An exposed edge of a β-strand poses a particular chemical problem: its backbone amides and carbonyls need hydrogen-bond partners in the right register, while the surrounding side chains, some oily and some polar, need a matching surface. The target here, an Lrp/AsnC family transcriptional regulator from Actinomycetota, presents such an edge beside a helix.

Target sequence: MDAFVYLRVAPGKIEDVVIALRGRHGIRHAVAVVGPWDVMVAVEAADFGSIARTVLRHIQATEGVQHTYTAPVLPLSTLGIYAGGPGMPPMPMHRPGHACYVHISAAAEAGSVAGIVQALGAMDEVAGVAVVAGEHDVIAEIPLTWEESAPVILDKIHTIPGVSATTTLVAVPEFGEDSDGDADPFGTWS

The starting design is a 66-residue minibinder that pairs its third strand with that edge and lays its own helix against the target's.

Starting sequence: PTLEERLEEIRVEAIALVKEVLGDPDVKVEIRGLFADPYNPDLLIVTLELEVDGIYHDFRFPIPAQ

The two are predicted to dock like this:
């Protein structure tokens, strides 16, 4: 089971929080973002109780964390029908680098979320897709800078039938090196 | 079990989880919302708010709609 955890962090603590969380058990990735939240965290565990244990064990204890918001990922199979189309993009936040995490609110009509996910899966610019039980319905990862992502969001994502609103979290460039020693010999890449 | 009983069990389990992980912190628990999942009618989405030693946690999670 996957979840995204959004953090509000005390001023001046964002870098320390991101570094402290990376490499922790159950934390797949953490990145500083620009938007209504300061840090976005990808958490992976066996079940939701284990997601909550990760938040309480590692995130609660991290100095500077003031507020957490946890949204579980819903498996795509639980949406009923995914037609056997092109391969779906993987879960967002698998790799460091430039990214925009577009949070999409779907129109209430039946099939809107499924239609949005299928349209995102057909876009070369989209490297990750997840459906969440959160304030928004769908998260799309565009592995580009904000300047490069803005035309995709405005001209393509906003024109997908069933998209009613978007909020974008823009990844801030990486803080420090990977803590577990799995450094890329080719250097930084997105 | 009734819905009220299920929600009380969730409150008790949340407090127990906090104590298991963090020992004996100050904890406040509130269930802020309960929604039918529009995409899976067998699920209810619970919004659980925890305040643990002054740090706020909002959790959303599915439960069976029974």
């Amino acid at each position: 089971m996957d979840a995204f955890v959004y953090l509000r962090v005390a001023p001046g603590k964002i870098e320390d929080v991101v570094i402290a969380l990376r490499g922790r058990h159950g934390i797949r990735h953490a990145v500083a973002v620009v938007g209504p939240w300061d840090v976005m965290v990808a958490v992976e565990a066996a079940d939701f109780g284990s997601i909550a244990r990760t938040v309480l064990r590692h995130i609660q204890a991290t100095e500077g964390v003031q507020h957490t918001y946890t949204a579980p990922v819903l498996p795509l199979s639980t949406l009923g029908i995914y037609a056997g189309g092109p391969g779906m993009p993987p879960m967002p936040m698998h790799r460091p680098g430039h990214a925009c995490y577009v949070h999409i609110s779907a129109a209430a009509e039946a099939g809107s979320v499924a239609g949005i996910v299928q349209a995102l899966g057909a876009m070369d610019e989209v490297a990750g897709v997840a459906v969440v039980a959160g304030e928004h319905d769908v998260i799309a990862e565009i592995p580009l800078t904000w300047e490069e992502s803005a035309p995709v969001i405005l001209d393509k994502i906003h024109t997908i039938p069933g998209v009613s609103a978007t909020t974008t979290l823009v990844a801030v460039p990486e803080f420090g090196e990977d803590s577990d020693g799995d450094a890329d010999p080719f250097g930084t890449w997105s | 079990p009734t819905l009220e009983e299920r929600l009380e069990e969730i409150r008790v389990e949340a407090i127990a989880l906090v104590k298991e992980v963090l020992g004996d912190p100050d904890v406040k628990v509130e269930i802020r919302g309960l929604f039918a999942d529009p995409y899976n009618p067998d699920l209810l989405i619970v919004t659980l708010e925890l305040e643990v030693d002054g740090i706020y946690h909002d959790f959303r999670f599915p439960i069976p709609a029974q």

All the structures and outcomes that follow come from prediction, and none has been measured.

The mutant V52L comes out behind the starting design in the prediction. At this spot in the binder's second strand, valine and leucine both rest against target Q60 and hydrogen-bond to it through the backbone. However, binder V18 and L22 lose contact with the target helix, suggesting that the longer side chain disturbs nearby packing.

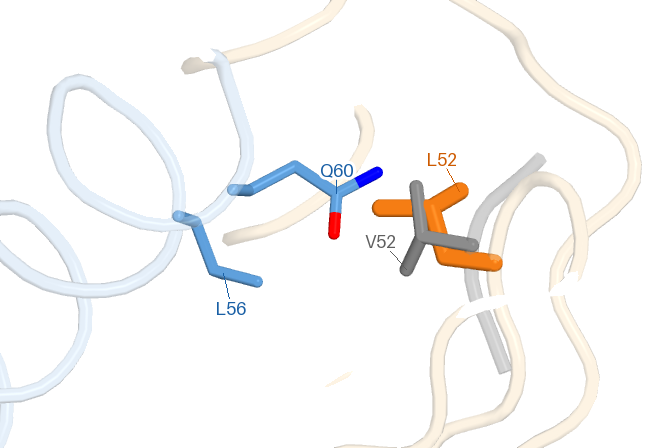
V52L near target L56 and Q60, with the old side chain in gray, the new one in orange and target residues in blue. Each close-up shows one of several predicted models, with close polar atoms joined by dashes; only those that persist from model to model count as bonds in the text.

R60P, in the third strand, also falls behind the starting design. The arginine lies against target Y69, A133 and G134 and makes a backbone hydrogen bond with T70. Proline has no amide hydrogen to donate, and the T70 bond disappears, a likely reason for the setback.

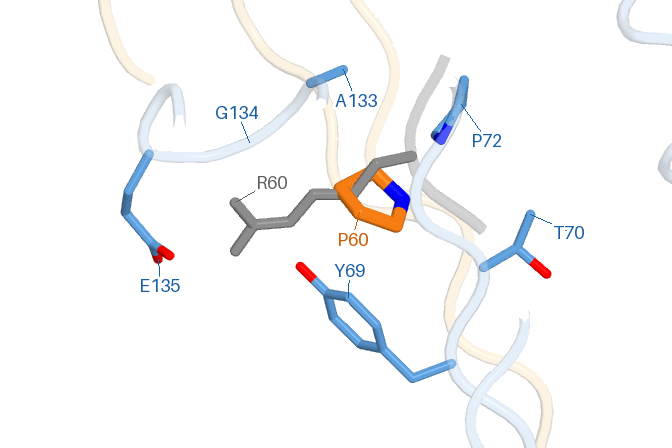
R60P beside target Y69, T70, A133 and G134.

With Y39M, in the first strand, the prediction is about level, so tyrosine stays. Tyrosine touches target V113, and the flexible methionine reaches L79 and V131 as well, while binder L22 loses target L56. Touching more hydrophobic residues does not guarantee a gain.

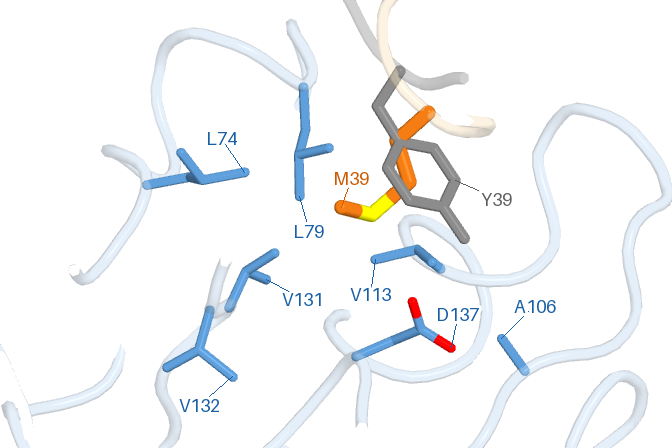
Y39M among target L79, V113 and V131.

D58K likewise draws about even and is not kept. This third-strand position loses its hydrogen bond to target H67 but retains backbone pairing with T68 and T70 and contact with Y69. Since even a charge reversal is tolerated, the backbone may matter more here than the acid.

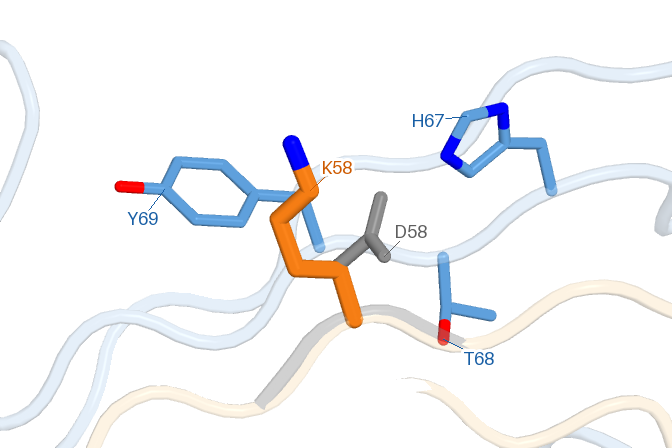
D58K next to target H67, T68 and Y69.

Y56I comes out ahead in the prediction and becomes the best design so far. Both residues pair through the backbone with target Q66 and T68 and lean on H67, so their contacts do not explain the gain. One possibility is that β-branched isoleucine, which favors an extended backbone, steadies the third strand.

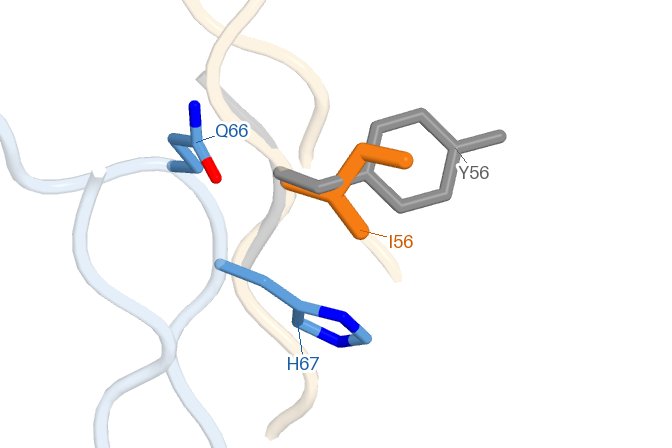
Y56I alongside target Q66 and H67.

Adding F61I, farther along that strand, moves the design ahead again, and it is carried forward. Isoleucine keeps phenylalanine's contact with target F48, while binder P62 now meets target F48 and P72, and binder I45 meets target A133. The smaller side chain may let its neighbors settle closer.

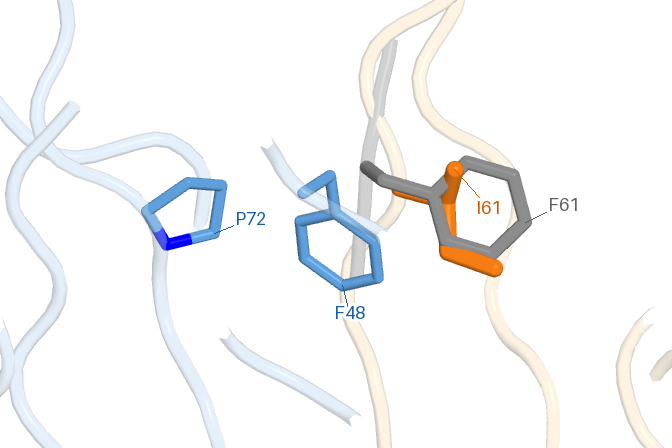
F61I near target F48 and P72.

Tried on this new background, V52L lands far behind the best design so far. Its contacts with target Q60 are again preserved, and again the binder helix repacks: L17 leaves target A52, R53 and L56 for F48. In both backgrounds, leucine's cost appears to be paid at the helix.

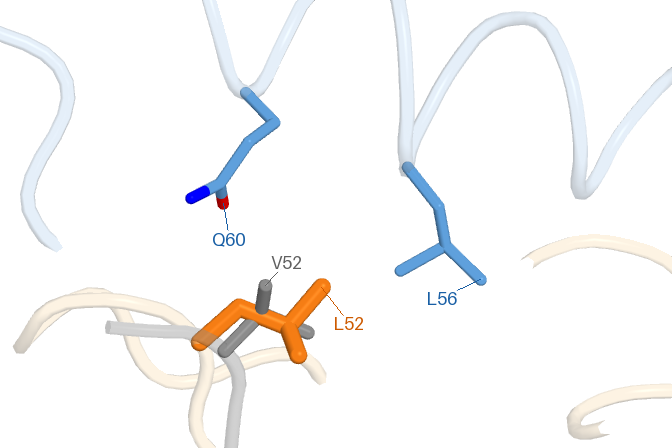
V52L in the Y56I/F61I background, with target L56 and Q60.

The loop mutation D53Q leaves the prediction essentially unchanged and is set aside. Aspartate only grazes target Q60, whereas glutamine hydrogen-bonds to it. Such a bond may bring little because water can satisfy the same groups.

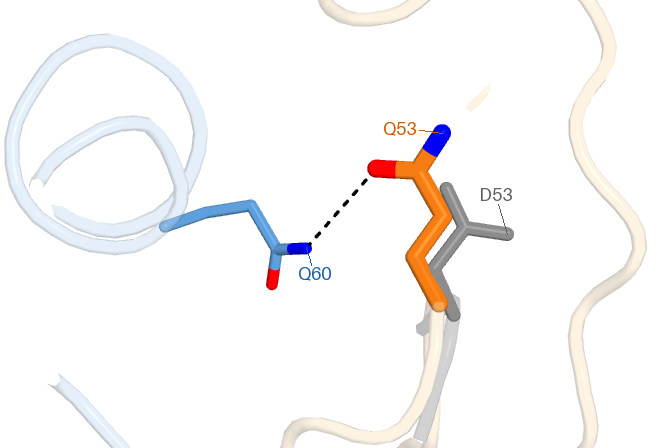
D53Q beside target Q60.

The double mutant H57K/D58L comes out far behind. Beforehand, binder H57 nestles against target Q60 and T68 and hydrogen-bonds to both, while D58 pairs with the target strand. The mutant cannot be placed reliably on the target, so its contacts are unknown. The earlier tolerance of D58K casts suspicion on losing the histidine, but leucine at 58 could also be responsible.

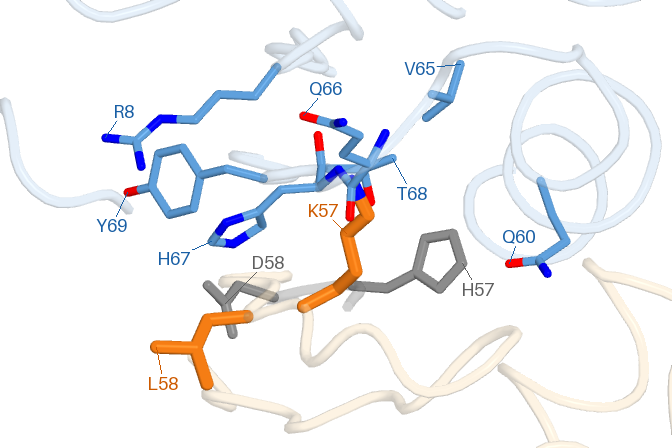
H57K/D58L laid onto the earlier design's pose, near target Q60, H67, T68 and Y69.

R60W, too, trails by a wide margin. Tryptophan keeps the backbone bond to target T70 and the contacts with Y69, A133 and G134, and adds E135. Elsewhere, though, binder L17 loses target A52, R53 and L56. Accommodating the bulky ring may shift the binder at the helix's expense.

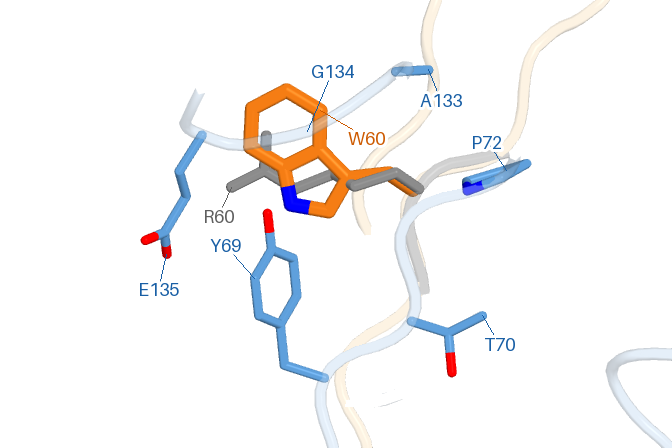
R60W against target Y69, A133, G134 and E135.

P38N/R60Q pulls ahead in the prediction, and both mutations join the best design so far. In the first strand, proline scarcely reaches target D137, while asparagine hydrogen-bonds to it and to the backbone of target A106 and A107. Glutamine at binder position 60 preserves arginine's contacts without the charge. The new hydrogen bonds are a tempting explanation, but neither mutation is tested alone.

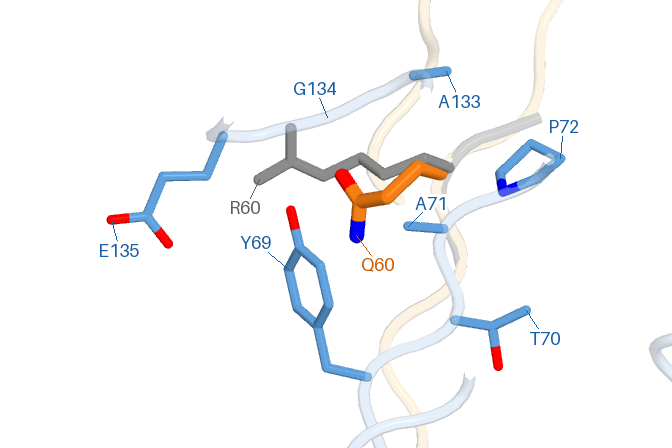
R60Q with target Y69, T70, A133 and G134.

The binder mutant L43V/Q60V falls behind. Shortening L43, in the second strand, removes its contact with target L74, and nearby I45 loses target A133. Valine at 60 keeps the backbone pairing and even adds packing against target T70 and P72. Lost second-strand packing is a plausible cause, though the two effects cannot be separated.

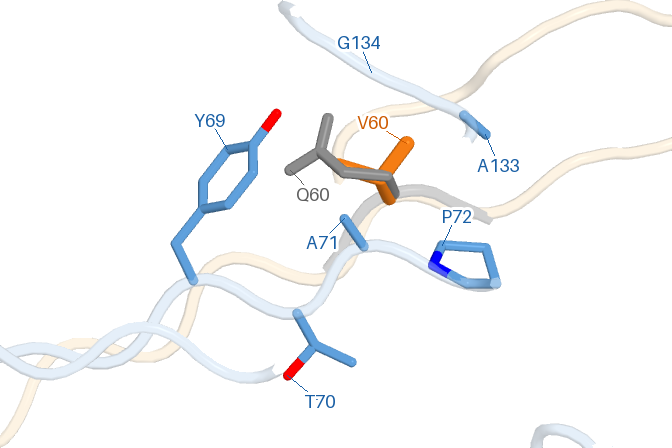
Binder Q60V near target Y69, T70, P72 and A133.

V29A/D53Q comes out ahead and is kept. Binder position 29, in the first strand, has no lasting contact with the target as either residue, and this time Q53 only brushes target Q60, as aspartate does. The contacts offer no explanation. D53Q alone was level earlier, which hints at V29A or the combination, but the background has since changed.

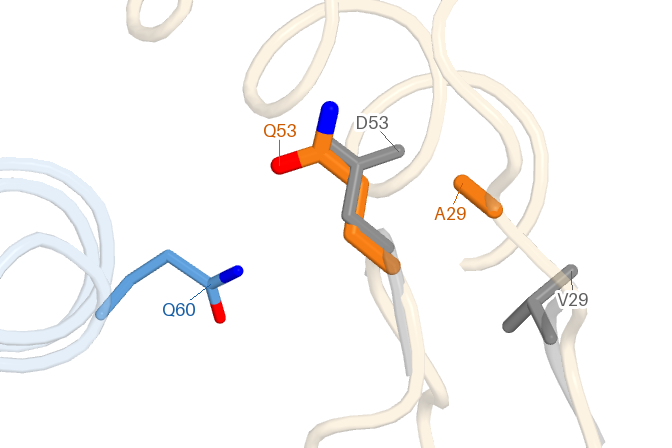
V29A/D53Q, with target Q60 drawn.

D58H/F59Y puts the design far behind. Histidine retains aspartate's hydrogen bonds, and tyrosine sits where phenylalanine does, among target F48, A52, V55 and T70, while binder H57 loses its packing against target T68. A hydroxyl in this largely nonpolar pocket may be costly to strip of water, although the histidine could contribute too.

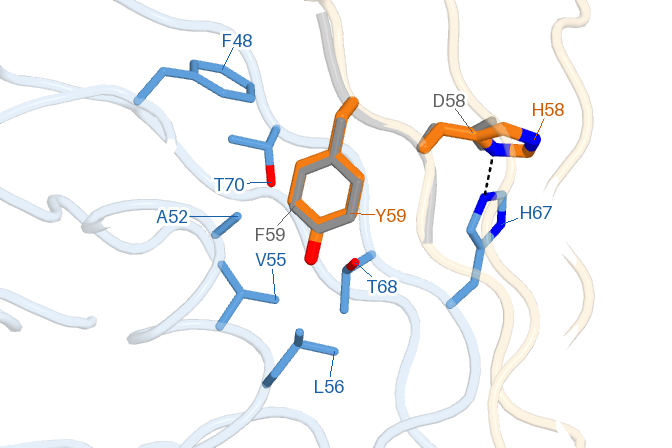
D58H/F59Y among target F48, A52, V55, H67 and T70.

The prediction also places L17F/I61F far behind. In the binder helix, F17 keeps leucine's contacts with target A52, R53 and L56 and adds G49, but binder V18 and V21 lose target L56, as though the ring displaces them. F61 still touches target F48, yet it undoes an earlier favorable mutation, so L17F cannot take all the blame.

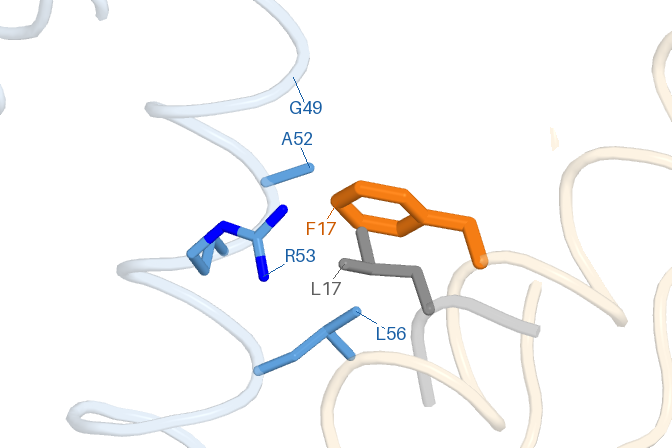
L17F against target G49, A52, R53 and L56.

The best design overall carries V29A/P38N/D53Q/Y56I/R60Q/F61I. It comes out far ahead of the starting design, with a confidently predicted interface.

Final sequence: PTLEERLEEIRVEAIALVKEVLGDPDVKAEIRGLFADNYNPDLLIVTLELEVQGIIHDFQIPIPAQ

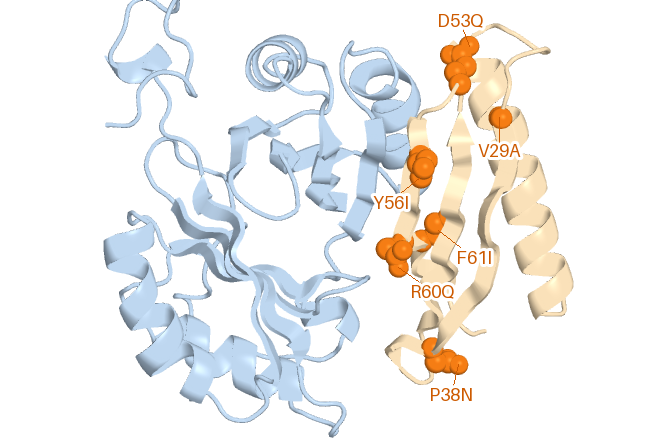
The final complex, with the target in pale blue, the binder in pale orange and side chains that differ from the start as orange spheres.

Against this target, the predictions favor a strand whose backbone, at binder positions 56, 58 and 60, pairs with target Q66, T68 and T70. Isoleucine is preferred to the original aromatics at 56 and 61, and 58 accepts aspartate or lysine. Position 60 suits a flexible polar side chain, glutamine or arginine, and disfavors proline and tryptophan. The leading designs keep binder H57 hydrogen-bonded to target Q60 and T68, binder F59 in the nonpolar pocket by target F48, and binder L43 on target L74. The mutations at 29, 38 and 53 are supported only in the pairs in which they were adopted.

Beside the strand, the predictions favor a helix that sets aliphatic L17, V18 and V21 against target L56, with binder E20 forming a salt bridge to target R53 and a compact valine nearby at binder position 52. They argue against added bulk that keeps its own contacts but disturbs the packing of this helix.